The target was an HTH merR-type domain-containing protein from Sphaerisporangium.

Target sequence: MTRGAKAVVEATGVPRTTLMRWVEEGLLQPRPRGRGTPQEWPAAEVAIAVLLARLVAAGMHTAPAAAVARTVVAFGLDEVELGQGLTLKIAPPPI

Starting nanobody (VHH), numbered sequentially like the target: QVQLQESGGGVVGPGGSLRLACAFSGRISPGLIKAWFRQTPGEERDFVAAIDDPTGTKSYGDFVEGRFTITRDNAKNTVNLQMNFLKPEDTADYYCAASTEDDDGNRSTYWGQGTQVTVSS

Folding the sequences together gives this model.
Amino acid sequence: MTRGAKAVVEATGVPRTTLMRWVEEGLLQPRPRGRGTPQEWPAAEVAIAVLLARLVAAGMHTAPAAAVARTVVAFGLDEVELGQGLTLKIAPPPI
Amino acid sequence: QVQLQESGGGVVGPGGSLRLACAFSGRISPGLIKAWFRQTPGEERDFVAAIDDPTGTKSYGDFVEGRFTITRDNAKNTVNLQMNFLKPEDTADYYCAASTEDDDGNRSTYWGQGTQVTVSS
Repeated sequence: MTRGAKAVVEATGVPRTTLMRWVEEGLLQPRPRGRGTPQEWPAAEVAIAVLLARLVAAGMHTAPAAAVARTVVAFGLDEVELGQGLTLKIAPPPI
Repeated sequence: QVQLQESGGGVVGPGGSLRLACAFSGRISPGLIKAWFRQTPGEERDFVAAIDDPTGTKSYGDFVEGRFTITRDNAKNTVNLQMNFLKPEDTADYYCAASTEDDDGNRSTYWGQGTQVTVSS
């Protein structure tokens, strides 16, 4: 199931311009990626976008936040080590 | 589409080191993430380490505690896990994994066959 960009803006709570900047920077990968073609967001990519937004809101820089978000969603993780003896535990998003 | 083959497993004493390698072949697509997991009998697979290919960002499981390092060699299309200060608790089958996006935008996970690491006292 895919979603349009408007639905992803609503799910992430970030401005559309922020979401599009993340796509342009390669941090998010909706389908298709070509110009002039409507974006489709697979469910996994929406989940990545939502988690990226949560991590950035918590103060993480965007590039590492995107990599963590993608890894967490890709493998279904509930925690990752941040280094320095710190572990990030990721609660499921509210339904 | 993606094929994975682990190597480097074996038997070591406590405090020893091993270096696992995973060779990737087949179709490589954007958003590739390379990872290591481990599994003991009767338990779920535990996340060990991952590297996000586009950014090079690394992530580790909490039990790693700085003892393991994931690295990649893009020229050989391999990913390695350097394991130092091994403990008996690290005894497991170690699996390399890849997460990639297919042509329809769906993410898929591919697994190697596993390589046994045994840390014996």

All structures and binding outcomes described here were computational predictions, and none was measured.

The first candidate combined T57A in the binder's CDR2 with S99K and G105S in CDR3. T57 had rested on target A67, S99 on target F75, and G105 had grazed target R31 and P42. Against the target, the variant was predicted to perform far worse than the starting design, which remained the running best. No reliable pose emerged. Lysine may have suited the nonpolar F75 poorly, but the three effects could not be separated.

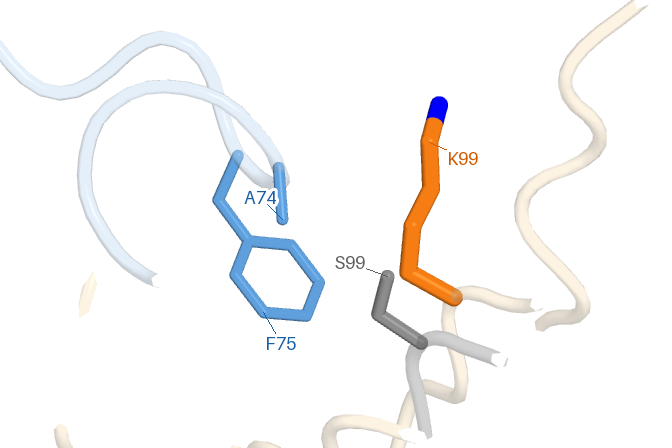
Binder substitution S99K near target A74 and F75, with the old side chain gray, the new one orange and target residues blue. These views use one predicted model apiece and draw its polar contacts as dashes; the text goes by what most predictions agree on, which may be fewer bonds.

The next candidate carried S59Y in CDR2 and D103E and D104Y in CDR3. S59 had lain against target V80, while D103 had brushed target R31 and D104 had made a backbone hydrogen bond to it. In this model, the substitutions appeared to leave the binder worse at binding the target. Its placement was uncertain, so contacts offered no explanation.

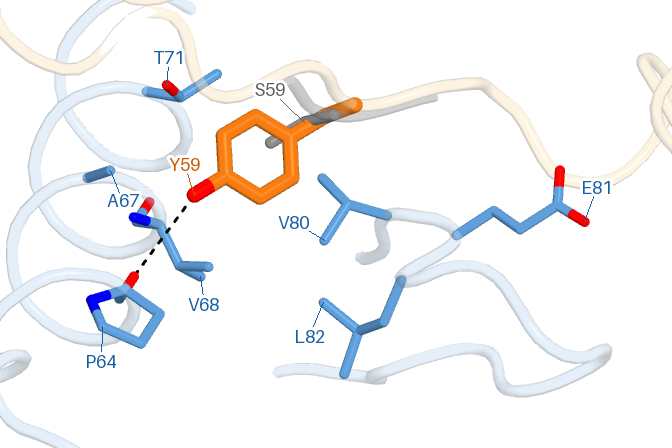
Binder substitution S59Y with target V80, E81, L82 and neighboring residues.

S99Y was then tried alone, replacing the CDR3 serine that touched target F75. The variant was predicted to bind more strongly and became the running best. Y99 packed on target A74, probably covering more of this nonpolar helix surface than serine could. Elsewhere, binder D52 and E101 formed salt bridges with target R70 and R31, respectively, and binder T55 reached target A63. Binder D104 lost its hydrogen bond, but binder R107 no longer sat near the like charge of target R70.

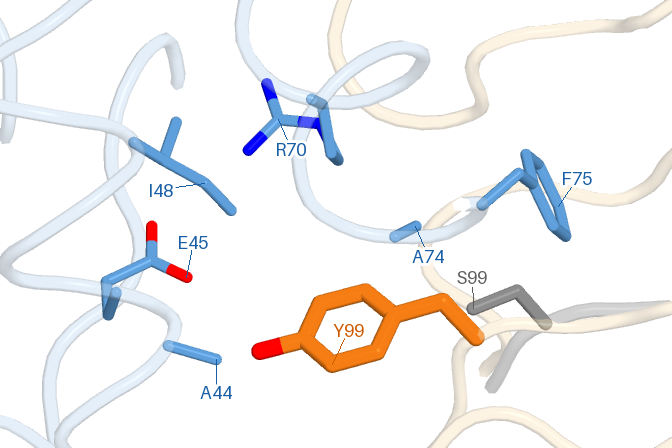
Binder substitution S99Y with target R70, A74, F75 and nearby residues.

K34F in CDR1 was combined with A98I and R107D in CDR3. Of the old residues, only R107 had engaged the target steadily, forming a salt bridge with E45 and a hydrogen bond to the Q29 backbone, though near the positive R31 and R33. Predicted performance fell far below the running best, and no pose could be trusted. Aspartate might have repelled target E45, or the two bulkier residues might have disturbed the nanobody's fold.

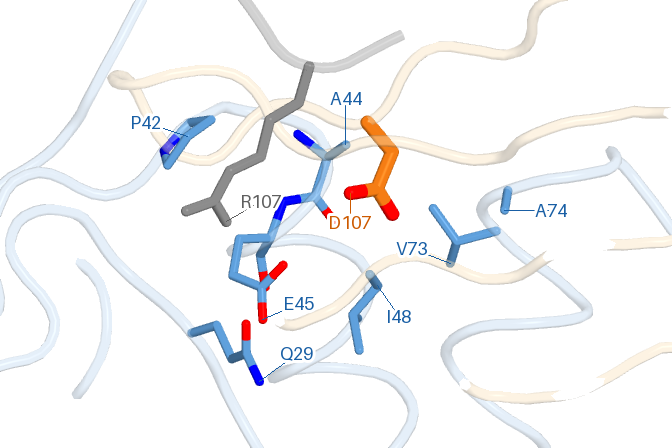
Binder substitution R107D laid onto the earlier design's pose, with target Q29, A44 and E45.

N106D changed a single CDR3 residue that had only skimmed target R31. In the model, it left the binder worse at binding the target. D106 formed a salt bridge with that arginine, but binder E101 lost its own. The new ion pair apparently replaced an existing one, and moving binder R107 away from target R33 did not compensate.

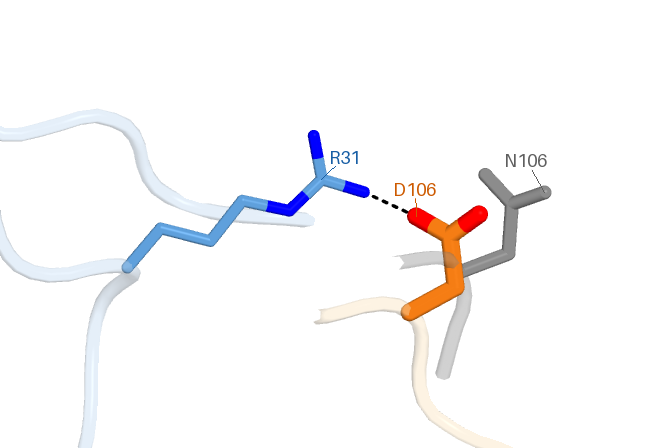
Binder substitution N106D beside target R31.

Another candidate joined T55Y in CDR2 to Y99M and G105T in CDR3. T55 had touched target A63, Y99 had covered target A74, and G105 had made a backbone hydrogen bond to target R31. The variant was expected to bind much less strongly than the running best and had no dependable pose. Removing the helpful tyrosine at 99 was a plausible contributor.

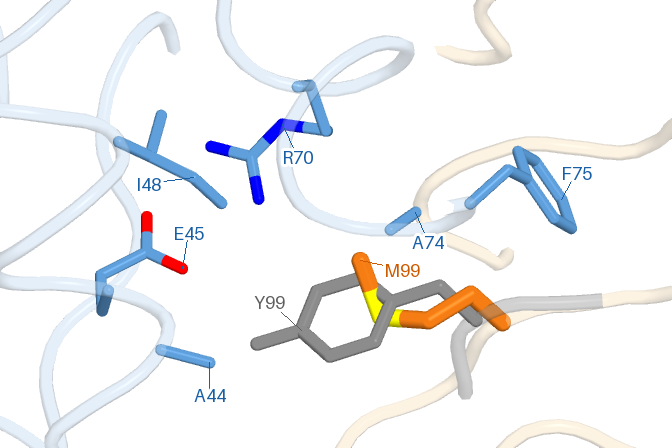
Binder substitution Y99M with target R70, A74, F75 and nearby residues.

A35P in CDR1 came with A97I and R107L in CDR3. A35 had packed against target F75, A97 had grazed it, and R107 had bonded to target Q29 and E45. Against the target, this candidate was predicted to perform far worse than the running best. Its position remained unresolved. Proline lacks a backbone amide hydrogen and could have disrupted the binder strand facing F75, while isoleucine could have crowded the ring.

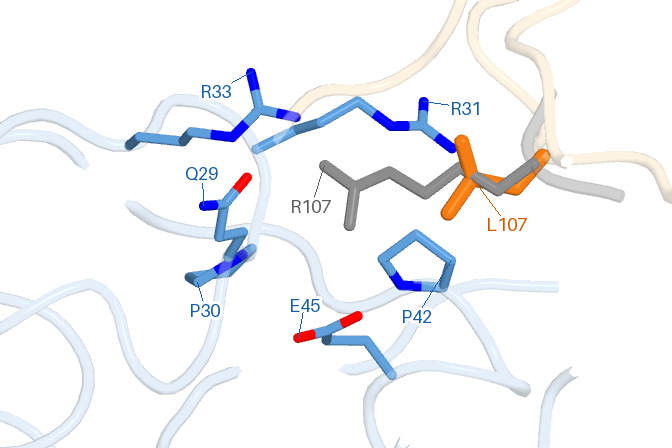
Binder substitution R107L laid onto the earlier design's pose, with target Q29, R31 and E45.

I33V, P54L and D104E altered one residue in each CDR. I33 had packed on target R70, T71 and F75, P54 had lightly touched target G26, Q29 and R70, and D104 had no lasting contact. The modelled binder was better at binding the target and became the running best. V33 kept the same partners, L54 packed on target L27, and E104 stayed free. Binder S59 regained target V80, although binder D52 lost its salt bridge and R107 again approached target R70. The hydrophobic pairing of two leucines may have helped, but it was not tested alone.

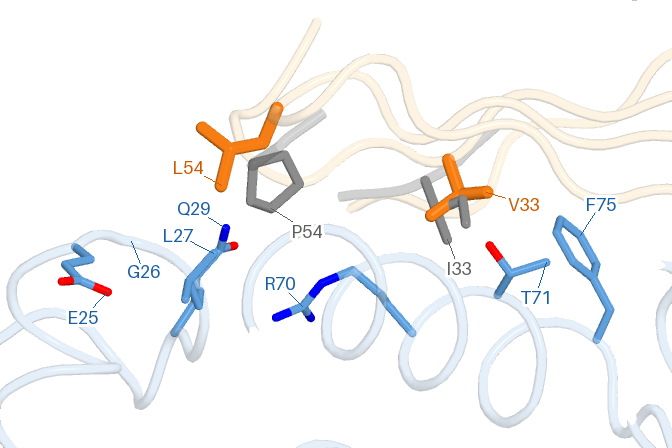
Binder substitutions I33V and P54L with target L27, R70, T71 and F75.

A35Y in CDR1 accompanied T57Y and S59R in CDR2. The old residues had rested on target F75, A67 and V80, respectively. Binding was predicted to be much weaker than for the running best, with no convincing pose. Enlarging three small contact residues at once may have overfilled the interface.

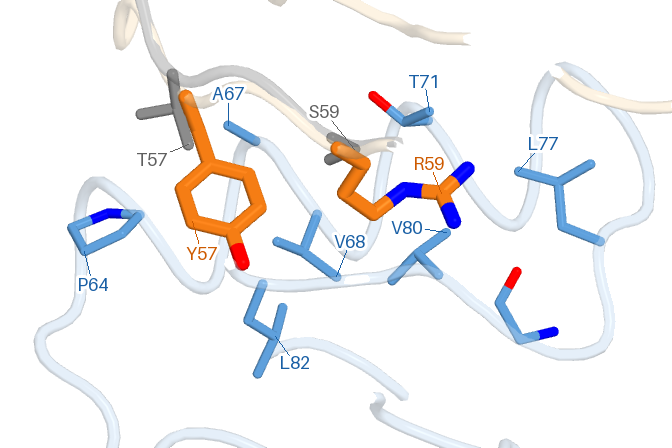
Binder substitutions S59R and T57Y laid onto the earlier design's pose, with target A67, V68 and V80.

G31Y in CDR1 was tried with D52Y and T57M in CDR2. G31 had brushed target Q29 and R70, and both D52 and T57 had touched target A67. The variant performed worse than the running best in the prediction. Y31 packed on target Q29, Y52 packed on target A67 and R70 and hydrogen-bonded to the latter, and M57 spanned target P64 and A67. Binder L54, however, left target L27. That loss, or the removal of a negative charge near R70, may have outweighed the added packing.

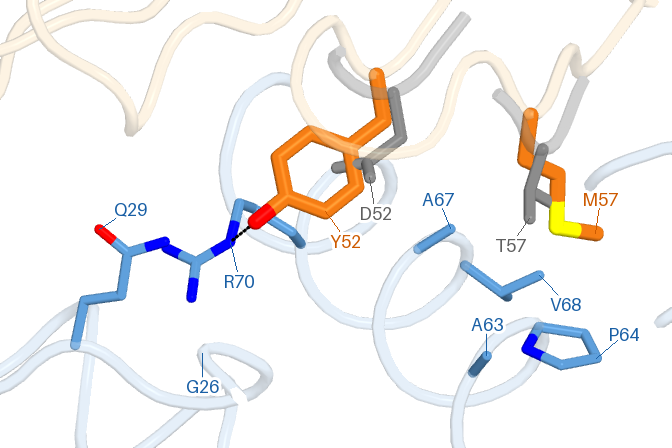
Binder substitutions D52Y and T57M with target P64, A67 and R70.

The following candidate carried G31I, T57F and E101K, one in each CDR. G31 had lain loosely by target Q29 and R70, T57 had touched target A67, and E101 by then had no steady partner. In this model, the substitutions improved binding to the target, giving a new running best. F57 covered target P64, A67 and V68, K101 hydrogen-bonded to target Q29, and I31 made no lasting contact. Binder L32 packed on target R70, binder D52 recovered its salt bridge there, and R107 moved away. Binder N106 also hydrogen-bonded to target R31. Phenylalanine plausibly suited the nonpolar helix patch, although the earlier candidates with tyrosine or methionine at 57, each with other changes, had not improved.

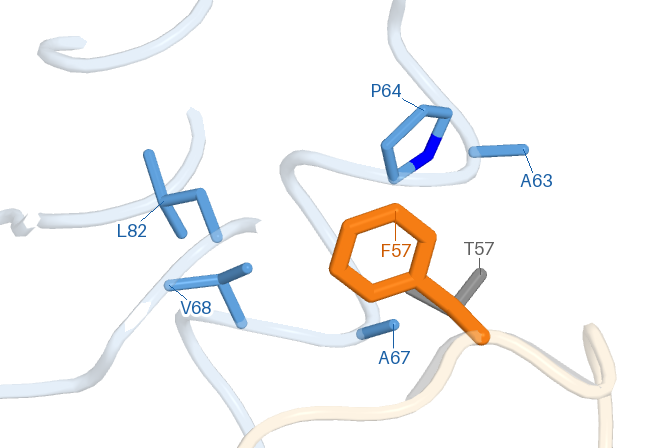
Binder substitution T57F with target P64, A67, V68 and L82.

A35G in CDR1, L54F in CDR2 and Y99R in CDR3 replaced residues that had packed on target F75, L27 and A74, respectively. The variant was predicted to bind far less strongly than the running best. G35 scarcely reached target F75, F54 touched target G26 and L27, and R99 still lay on target A74. The polar links from binder D52, K101 and N106 disappeared. Losing the alanine methyl probably loosened the fit, and arginine may have been unwelcome near target R70.

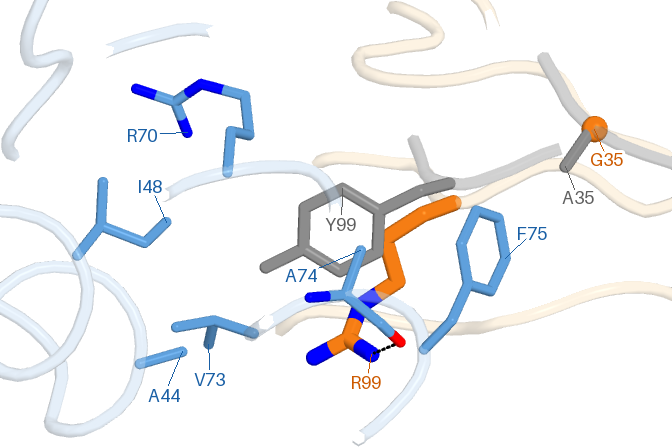
Binder substitutions Y99R and A35G with target R70, A74 and F75.

G105Y, R107G and T109V all lay in CDR3. G105 had grazed target R31 and P42, R107 had bonded to target Q29 and E45, and T109 had packed on target F75. Against the target, the variant was predicted to outperform the running best, which it replaced. Y105 packed on target R31 and P32, V109 offered F75 a wholly nonpolar side chain, and G107 had no steady contact. Binder K101 switched from target Q29 to a salt bridge with E45, while binder L32 and N106 lost their contacts. The arginine thus seemed dispensable when lysine could take over its partner.

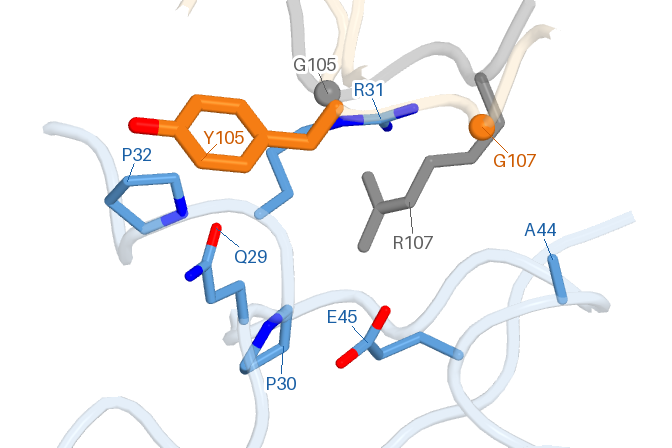
Binder substitutions G105Y and R107G with target R31, P32 and E45.

K58T in CDR2 was combined with N106D and S108Y in CDR3. K58 had skimmed target E81, N106 had skimmed target R31 and P42, and S108 had no regular partner. The modelled binder was worse at binding the target than the running best. D106 packed on target P42, while T58 and Y108 made no steady contact. Binder L32 and Y99 gained packing on target R70, and binder L54 on target G26. These contacts did not explain the decline, though N106D had also been unfavorable alone.

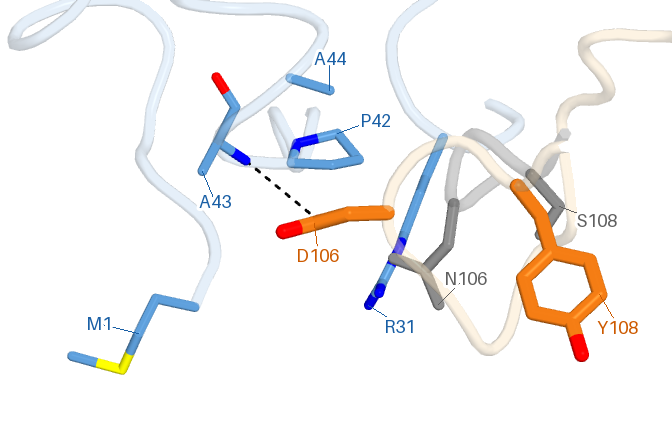
Binder substitutions N106D and S108Y with target R31, P42 and A44.

L54I in CDR2 came with Y99R and E104Q in CDR3. L54 had packed on target L27, Y99 on target A74, and E104 now made a backbone hydrogen bond to target R31. The variant was expected to bind less strongly than the running best. I54 shifted to target Q29 and R70, R99 stayed on target A74, and Q104 only grazed target R31. Binder L32 and N106 picked up packing, but K101 traded its salt bridge for contact with target Q29, and Y105 left target P32. Added positive charge near the target's arginines may have unsettled CDR3.

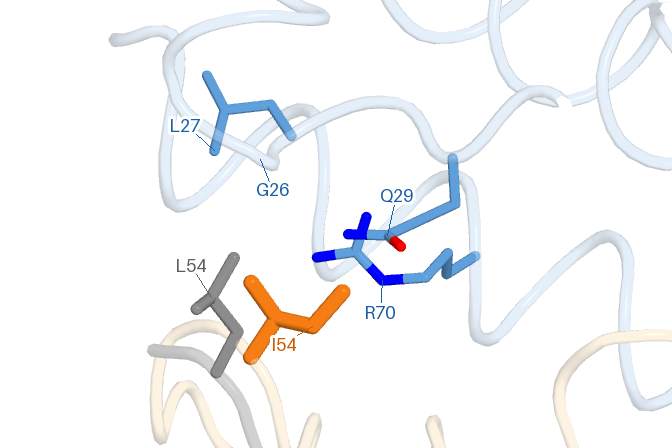
Binder substitution L54I with target G26, L27, Q29 and R70.

V33K alone replaced the CDR1 valine packed against target R70 and F75. Its predicted performance was far worse than that of the running best, and no credible pose was found. Lysine probably put a positive charge beside R70, in a site that had accommodated nonpolar isoleucine and valine.

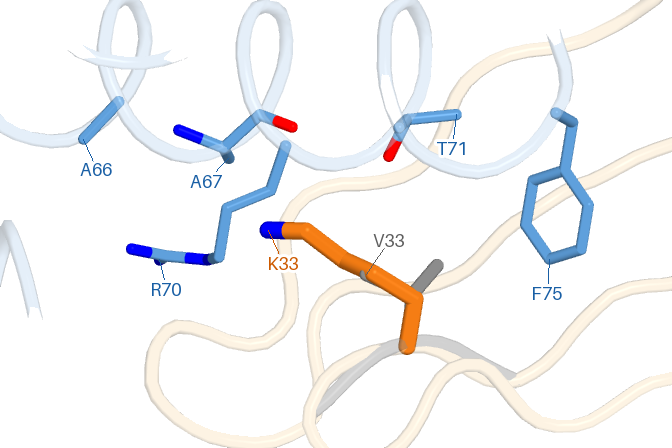
Binder substitution V33K laid onto the earlier design's pose, with target R70, T71 and F75.

K101N changed only the CDR3 lysine paired with target E45. In this model, it left the binder worse at binding the target. N101 hydrogen-bonded to the backbone of target Q29, and binder L32 and Y99 packed on target R70, but binder L54 and Y105 lost target L27 and P32, respectively. The shorter, neutral side chain apparently could not replace the salt bridge.

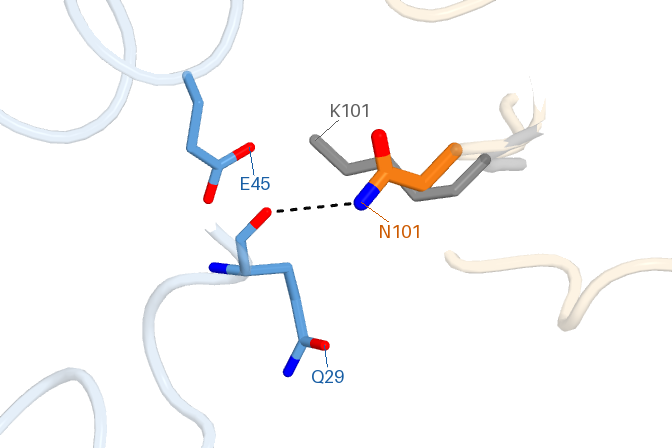
Binder substitution K101N with target Q29 and E45.

The best design overall carried G31I, I33V, P54L, T57F, S99Y, E101K, D104E, G105Y, R107G and T109V. It had a confidently modelled interface and was predicted to bind far better than the starting nanobody.

Final sequence: QVQLQESGGGVVGPGGSLRLACAFSGRISPILVKAWFRQTPGEERDFVAAIDDLTGFKSYGDFVEGRFTITRDNAKNTVNLQMNFLKPEDTADYYCAAYTKDDEYNGSVYWGQGTQVTVSS

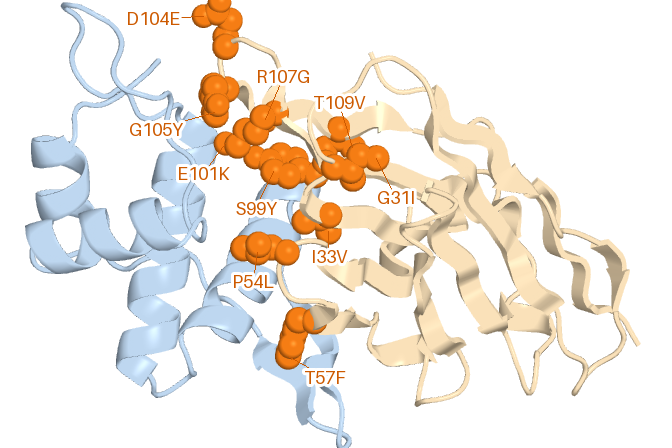
The whole final complex, with the target pale blue, the binder pale orange and side chains differing from the start shown as orange spheres.

The predictions favored a close nonpolar fit around target F75, supplied by binder V33, A35, A97, V109 and framework F37, with framework F47 on target T71 and L77. Aromatic rings were favored at binder 99 over target A74, at 57 over target P64, A67, V68 and L82, and at 105 against target R31 and P32. Leucine at 54 met target L27, and small S59 and the Y60 backbone held target V80 and E81. Charge was favored where it had a complementary partner, as with binder D52 at target R70 and binder K101 at target E45. Single substitutions directly supported Y99, V33 and K101 over the alternatives tried alone, while the other preferences were less certain.

The predictions disfavored lysine at binder 33 and aspartate at 106. Every candidate that replaced A35 or put a positive residue at 99 also fared worse, though always with other changes present. Extra contacts were a poor guide by themselves, especially when they came at the expense of an existing salt bridge or the packing on target L27.